# Substitutions in a minibinder against UPF0146 protein PYRAB01940

The target is UPF0146 protein PYRAB01940 from Pyrococcus abyssi.

Target sequence: MIEVAEFIAREVKKGKVIEVGIGFYTRIAKRLKELGFDVLAIDINKDAVVNAKNSGLNAEVDDIFNPNISLYMGAKAIYSIRPTPEMMNYILKISKAVKVPAYIVPLTGDPVPQGMKLITYRGIPIYKWEP

Starting binder sequence: RILSEAEFEEILRLLSKSAGDIERDALRRIYRRYRKYGRRYRYQFMSLLRKALLNYYDEYGDDEEYDRYYRRVFRQ

A model of the two together, with the target as the first chain:
């Protein structure tokens, strides 16, 4: 799954990127930080945010169903790894509001949200939306 | 449909190979909230569980045990 960091780095080049729903899976965000990106990790679960901070990441608690949009301002991309289908629609809504690309790595069998395009990177399915 | 308590405990045993006590305790807390308060916590539980299983996959790859739990957990 670490190849997703490589994909994001190739698409974005530099700047702020936001991972929505990081949970306890910090490997991709940490890799992007190593590559020089300004990474912000987001989760509604406080334990996940504390874990991300203890791992050296910038992280904030936010409910994407009622988001603090200011957290997403200035981002060059928003990405999420295996969010639930319900979360996908809200991720896309935020990306549209701040006018930045969205990249979602789904779980097998997840629906493709309306308006997103399925691509494949090194065998990994990615749902993509661009302004 | 969310996992029964027995199913959840089986998955936590699997995850002991890739998830430490803090992560497993966080899963237990959100699972209990889902059981008590219902759908309000479903997406939070499933989001964390999807990440924990991803950690397992990263370390052990696609195997028979992962595939079995994948079908049980994510056949919605």

All structures and binding outcomes here are computed predictions, not laboratory measurements.

## Step 1

Q: What does Ser47Asp/Arg50Trp, in the binder's helix 3, do to the starting design?

A: The predicted effect is negative, so the starting design remains the parent sequence, the best so far and the base for the next step. Binder Asp47 still touches target Met87 but lies near target Asp43, probably repelling it. Binder Trp50 rests against target Arg82, Pro83, Thr84 and Leu107, but loses arginine's salt bridge to Asp110 and hydrogen bond to the Pro83 backbone. Either substitution could be responsible.

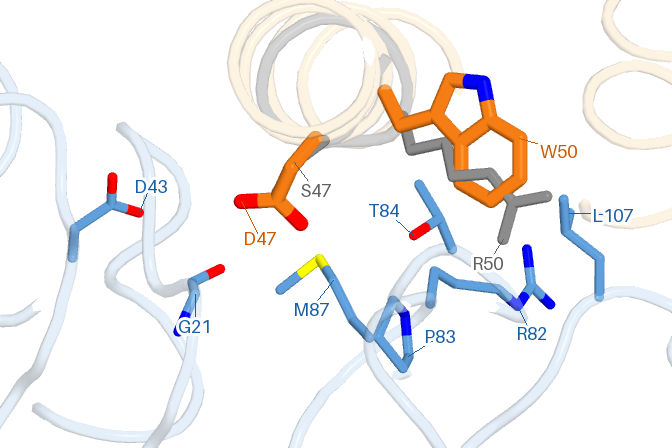
Ser47Asp/Arg50Trp near target Asp43, Pro83 and Met87, with old side chains gray, new ones orange and target residues blue. These views use one predicted model apiece and draw its polar contacts as dashes; a bond that most other predictions lack is treated as absent in the text.

## Step 2

Q: How does Leu48Tyr/Asn55Phe, adding aromatic rings to helix 3, fare?

A: Its predicted effect is strongly negative, and it is discarded. Binder Tyr48 keeps leucine's contacts with target Gly23, Phe24 and Asn45 and adds hydrogen bonds to Asp43 and Asn45. Binder Phe55 reaches target Phe24 as well as Tyr25. These gains do not explain the result, although binder Tyr43 loses its hydrogen bond to target Asp63, hinting that the rings shift the helix.

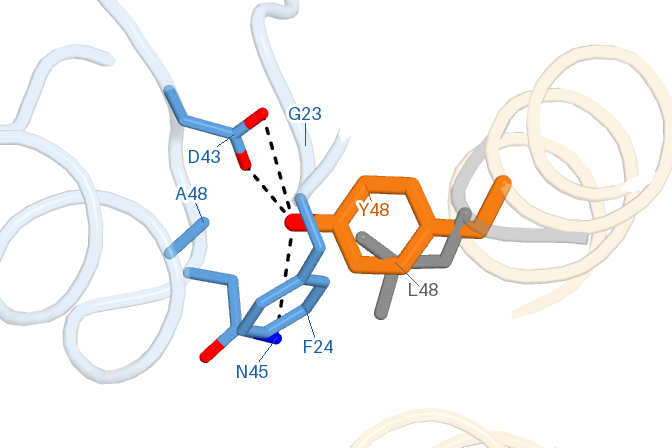
Leu48Tyr beside target Phe24, Asp43 and Asn45.

## Step 3

Q: What follows from Gly20Thr/Glu23Gln/Met46Phe/Ser47Asn?

A: The predicted effect is positive, and this becomes the parent sequence. Where serine touched only target Met87, binder Asn47 also hydrogen-bonds to target Asp43 and the Gly21 backbone. A neutral amide can donate hydrogen bonds to an acid that aspartate would repel. In helix 2, binder Gln23 stays against target Phe24 and adds a hydrogen bond to Asn51. Binder Thr20, in a loop, has no stable target contact, and Phe46, like methionine, only grazes target Thr84. The amides are plausible contributors, but neither is tested alone.

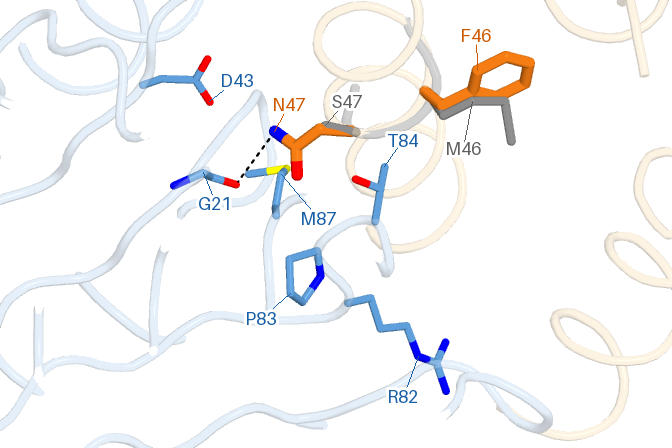
Met46Phe/Ser47Asn near target Gly21, Asp43, Thr84 and Met87.

## Step 4

Q: How does the design respond to Asn47Phe/Asp58Lys in helix 3?

A: The predicted effect is strongly negative, and the parent sequence stays. The binder can no longer be placed reliably, so only the old contacts offer clues. Phenylalanine cannot supply binder Asn47's hydrogen bonds. Binder Asp58 hydrogen-bonds to target Tyr25 and pairs with target Arg27, which lysine would probably repel.

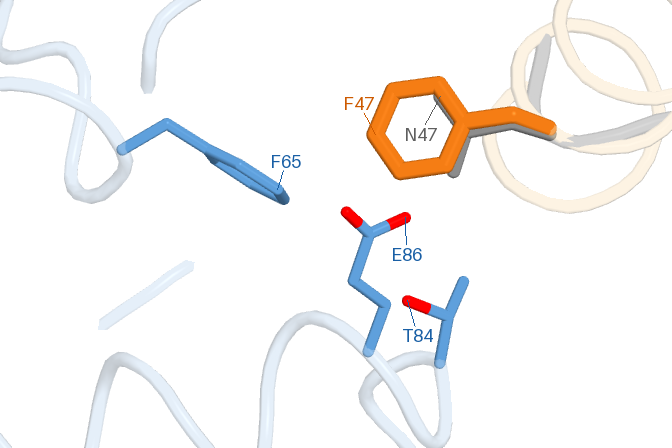
Asn47Phe, with the old binder overlaid on the new pose, near target Phe65, Thr84 and Glu86.

## Step 5

Q: What happens with Ile22Phe/Asp62Thr, in helix 2 and a loop?

A: A slightly positive predicted effect makes this the parent sequence. Binder Ile22 had no lasting target contact, whereas Phe22 lies against target Asp47 and Val50, perhaps thanks to its longer reach. Binder position 62 stays clear of the target either way. Elsewhere, binder Asp58 gains a hydrogen bond to the backbone of target Met1.

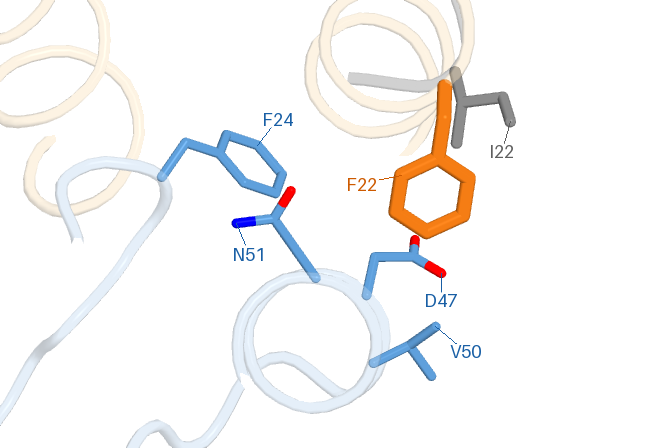
Ile22Phe beside target Phe24, Asp47 and Val50.

## Step 6

Q: What is the result of Asn47Ser/Phe74Val, in helices 3 and 4?

A: The predicted effect is negative, and neither substitution is kept. Binder Ser47 gives up the hydrogen bond to target Asp43 and only brushes Thr84 and Met87. Binder Val74 touches target Leu107, whereas phenylalanine had no stable target contact. The cost could come from the lost bond or from removing a ring that may support the binder's fold.

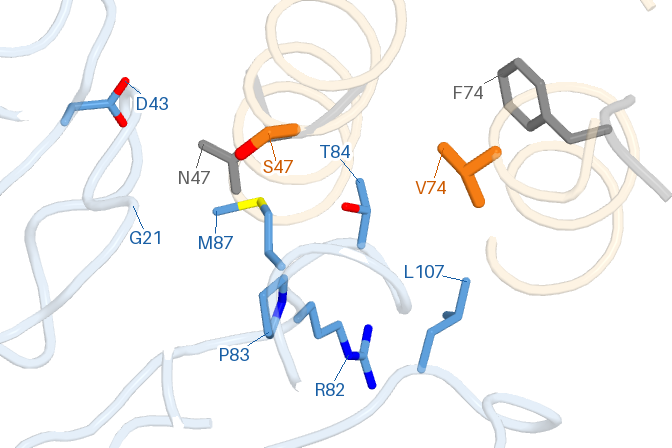
Asn47Ser/Phe74Val with target Asp43, Met87 and Leu107.

## Step 7

Q: How does Arg29Lys/Asn47Ser compare with the parent sequence?

A: The predicted effect is neutral, so the parent sequence stands. In helix 2, binder Lys29 preserves arginine's salt bridge to target Asp47. Binder Ser47 again loses target Asp43, but this time hydrogen-bonds to target Asn45, which may compensate. Serine here is therefore not always costly.

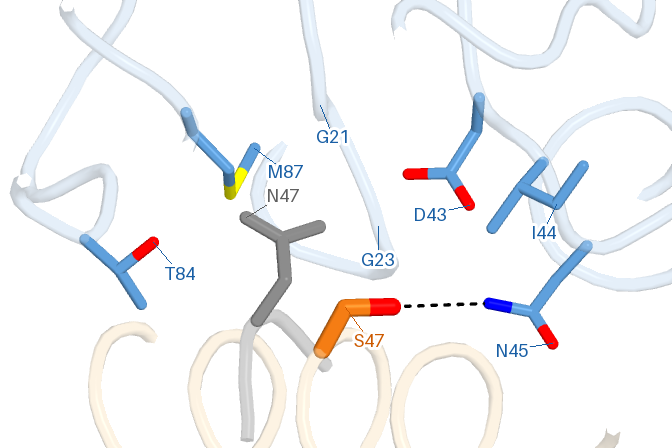
Asn47Ser near target Asp43, Asn45 and Met87.

## Step 8

Q: What does Arg29Lys/Tyr66Phe do?

A: Its predicted effect is negligible, and it is not adopted. Binder Lys29 again pairs with target Asp47. In helix 4, binder Phe66 leans on target Arg82 and Leu107 just as tyrosine does, suggesting that the hydroxyl contributes little.

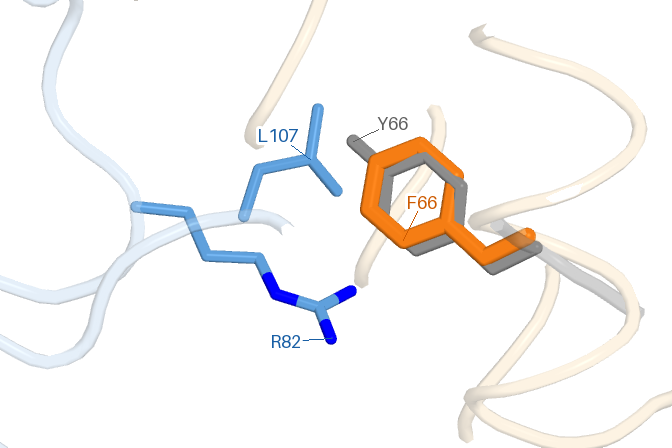
Tyr66Phe beside target Arg82 and Leu107.

## Step 9

Q: What comes of Asp25Asn/Asp67Glu, in helices 2 and 4?

A: The predicted effect is positive, and both enter the parent sequence. Binder Glu67 retains aspartate's salt bridge to target Arg82 and hydrogen bond to Thr108, while adding contact with Leu107 and a hydrogen bond to the Thr108 backbone. Its extra methylene probably lets it reach further along this target loop. Binder Asp63 also pairs with target Arg82. Binder position 25 has no stable target contact before or after, though an indirect contribution remains possible.

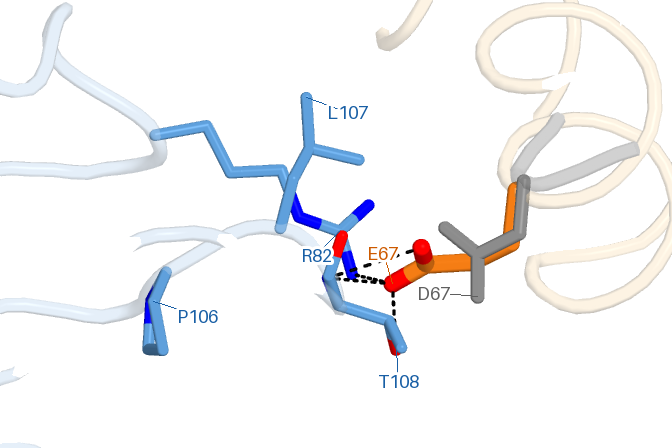
Asp67Glu with target Arg82, Leu107 and Thr108.

## Step 10

Q: How does Phe22Leu/Arg50Lys/Lys51Tyr/Glu59Trp fare?

A: The set has a strongly negative predicted effect and is dropped. Binder Leu22 loses target Asp47 and Val50. Binder Lys50 trades arginine's contacts with target Pro83, Leu107 and Asp110 for a hydrogen bond to the Arg82 backbone. Binder Tyr51 still bonds to the backbones of target Gly21 and Ile81, but lacks lysine's charge, which may suit backbone carbonyls better. Binder Trp59 newly touches target Arg27. The damage cannot be assigned to one substitution.

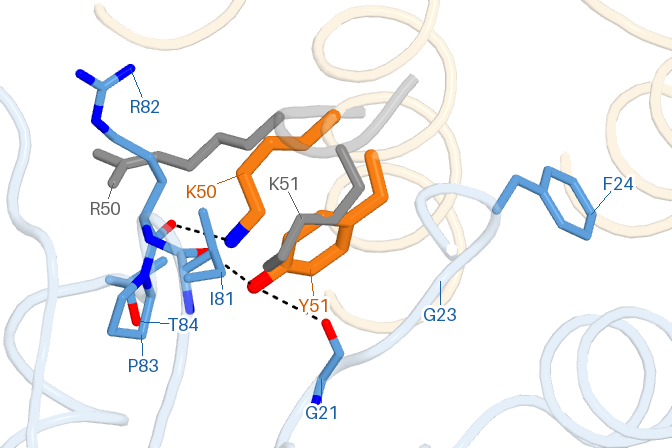
Arg50Lys/Lys51Tyr among target Gly21, Ile81, Arg82 and Pro83.

## Step 11

Q: What happens with Arg40Lys/Gln44Glu in helix 3?

A: The predicted effect is neutral, leaving the parent sequence unchanged. Binder Glu44 keeps glutamine's contact with target Ile44 and hydrogen bond to Asn45, plausibly because either side chain can accept that bond. Neither residue at binder position 40 steadily engages the target.

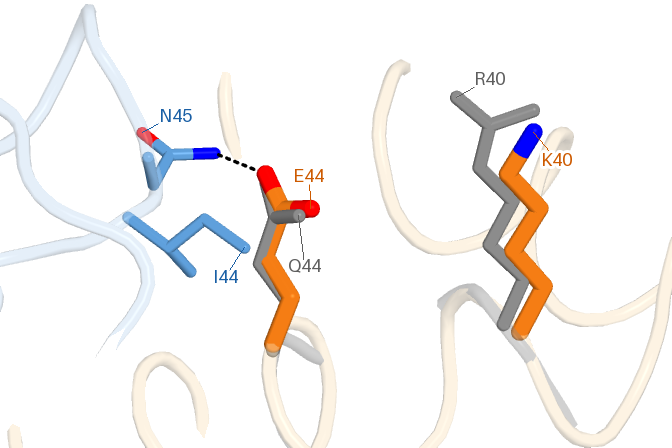
Arg40Lys/Gln44Glu with target Ile44 and Asn45.

## Step 12

Q: What is the result of Phe22Tyr/Tyr43Met/Arg50Trp/Asn55Trp?

A: The predicted effect is slightly negative, and none is carried forward. Binder Met43 keeps target Phe65 and Met87 and reaches Thr84 and Glu86, but loses Ile44 and the hydrogen bond to target Asp63. Binder Trp50 holds none of arginine's contacts. Gains may partly offset this: binder Tyr22 hydrogen-bonds to target Asp47, and binder Trp55 extends beyond target Tyr25 to Thr26 and Arg27.

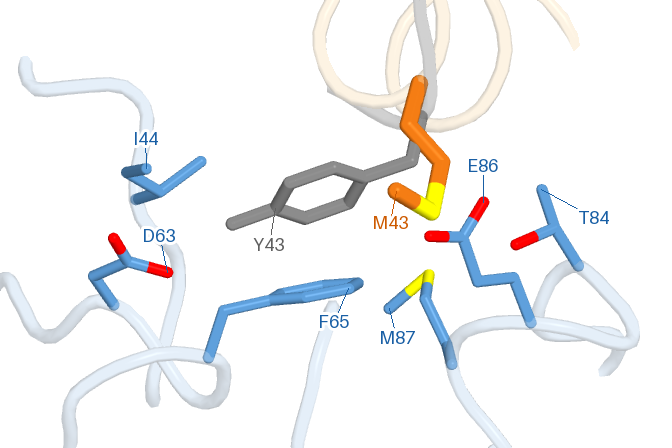
Tyr43Met near target Ile44, Asp63, Phe65 and Met87.

## Step 13

Q: What does Ala26Asn/Glu67Asn, in helices 2 and 4, do?

A: Its predicted effect is negative, so the parent sequence is retained. Binder Asn26 keeps alanine's contacts with target Phe24 and Asp47 and adds hydrogen bonds to Asn45 and Asp47. Binder Asn67 still bonds to target Thr108, but loses that residue's backbone, the Leu107 contact and the Arg82 salt bridge. Reduced charge and reach are a likely cause, though binder Gln44 also loses its hold on target Asn45.

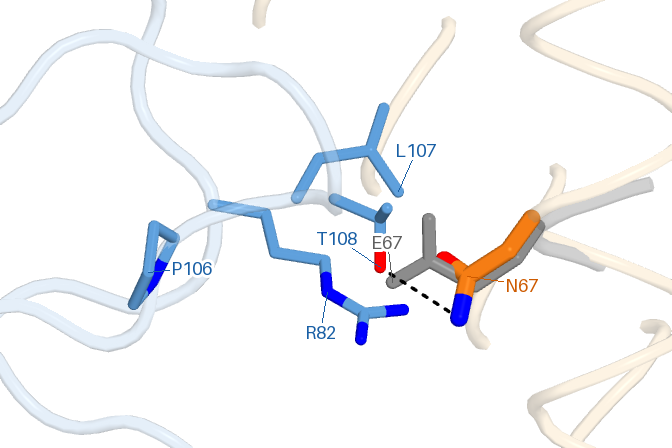
Glu67Asn beside target Arg82, Leu107 and Thr108.

## Step 14

Q: How does the design respond to Arg29Lys/Gln44Glu?

A: There is essentially no predicted effect, and the parent sequence stays. Binder Lys29 maintains the salt bridge to target Asp47, and binder Glu44 the contacts with target Ile44 and Asn45. Both positions appear to tolerate similar side chains.

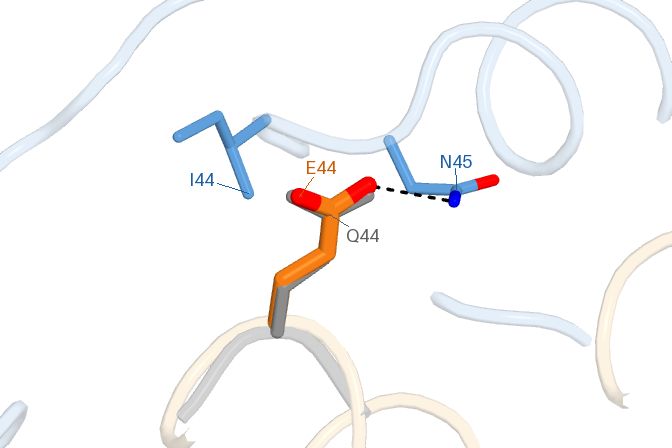
Gln44Glu next to target Ile44 and Asn45.

## Step 15

Q: What follows from Arg29Lys/Gln44Glu/Asn47Ser/Arg68Glu?

A: The predicted effect is negative, and the set is discarded. The first two substitutions keep their contacts and are neutral in step 14, which points to the others. Binder Ser47 loses the hydrogen bonds to target Gly21 and Asp43, without the replacement bond seen in step 7. Binder position 68 has no stable target contact, but reversing its charge could disturb helix 4. Binder Arg50 also slips from target Leu107.

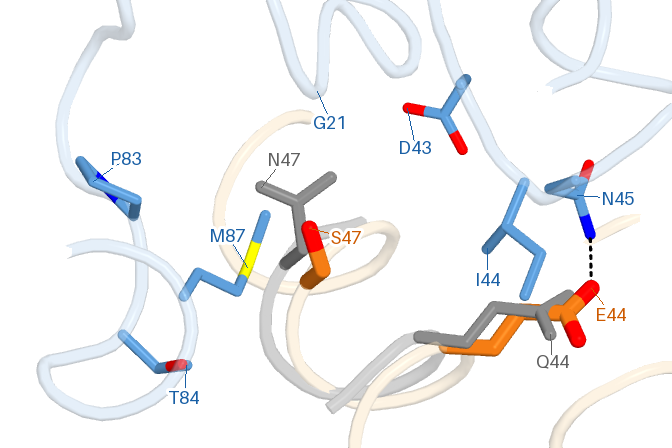
Gln44Glu/Asn47Ser near target Gly21, Asp43, Asn45 and Met87.

## Step 16

Q: What comes of Leu48Met/Asn55Ala in helix 3?

A: With a neutral predicted effect, the pair is not kept. Flexible binder Met48 adds target Gly23 and Ala48 to leucine's contacts with Phe24 and Asn45. Meanwhile, binder Ala55 only skims target Tyr25, where asparagine rested, and binder Asn47 loses its bond to target Asp43. Gains and losses may cancel.

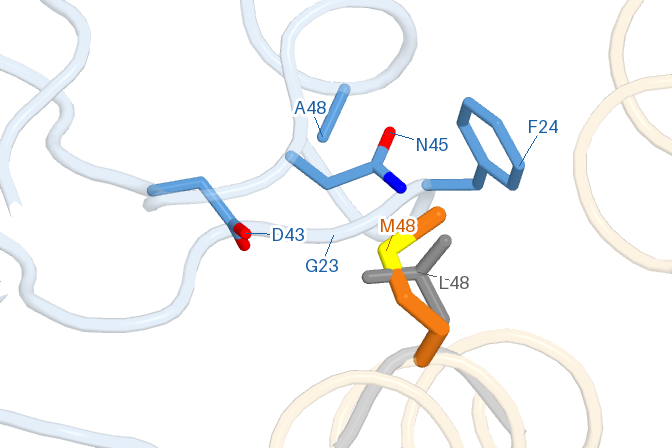
Leu48Met among target Gly23, Phe24, Asn45 and Ala48.

## The final design and what the target favors

The best design comes from step 9 and carries Gly20Thr/Ile22Phe/Glu23Gln/Asp25Asn/Met46Phe/Ser47Asn/Asp62Thr/Asp67Glu. Relative to the start, the predicted effect is strongly positive, and the interface is modelled with confidence.

Final binder sequence: RILSEAEFEEILRLLSKSATDFQRNALRRIYRRYRKYGRRYRYQFFNLLRKALLNYYDEYGTDEEYERYYRRVFRQ

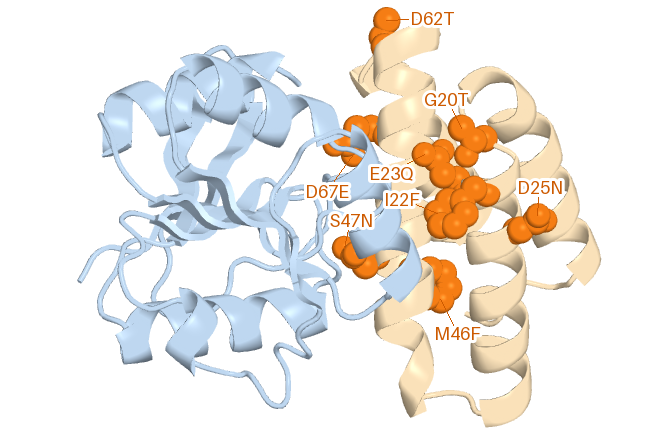
The final complex, with the target pale blue, the binder pale orange and side chains that differ from the start as orange spheres.

Because substitutions always come in groups, preferences at single positions are inferences. Along binder helix 3, the predictions favor hydrogen-bond donors facing the target's backbone and acids: Asn47 for target Gly21 and Asp43, Arg50 for target Pro83 and Asp110, and Lys51 for target Gly21 and Ile81. Binder Tyr43 offers a ring to a hydrophobic patch and a hydroxyl to target Asp63. Leucine or methionine at binder position 48 covers target Phe24, and binder Asp58 complements target Arg27.

On the flanks, the predictions favor a long acid at binder position 67, reaching target Arg82 and Thr108, along with a ring at 22, an amide at 23 and either arginine or lysine at 29. Binder position 44 accepts glutamine or glutamate, and 66 tyrosine or phenylalanine.

The predictions disfavor designs with an acid at binder position 47, aromatic rings at 47, 48, 50 or 51, a positive charge at 58, or a short neutral side chain at 67. Extra contacts alone are no guarantee: the favored designs add them while preserving the central polar interactions of helix 3.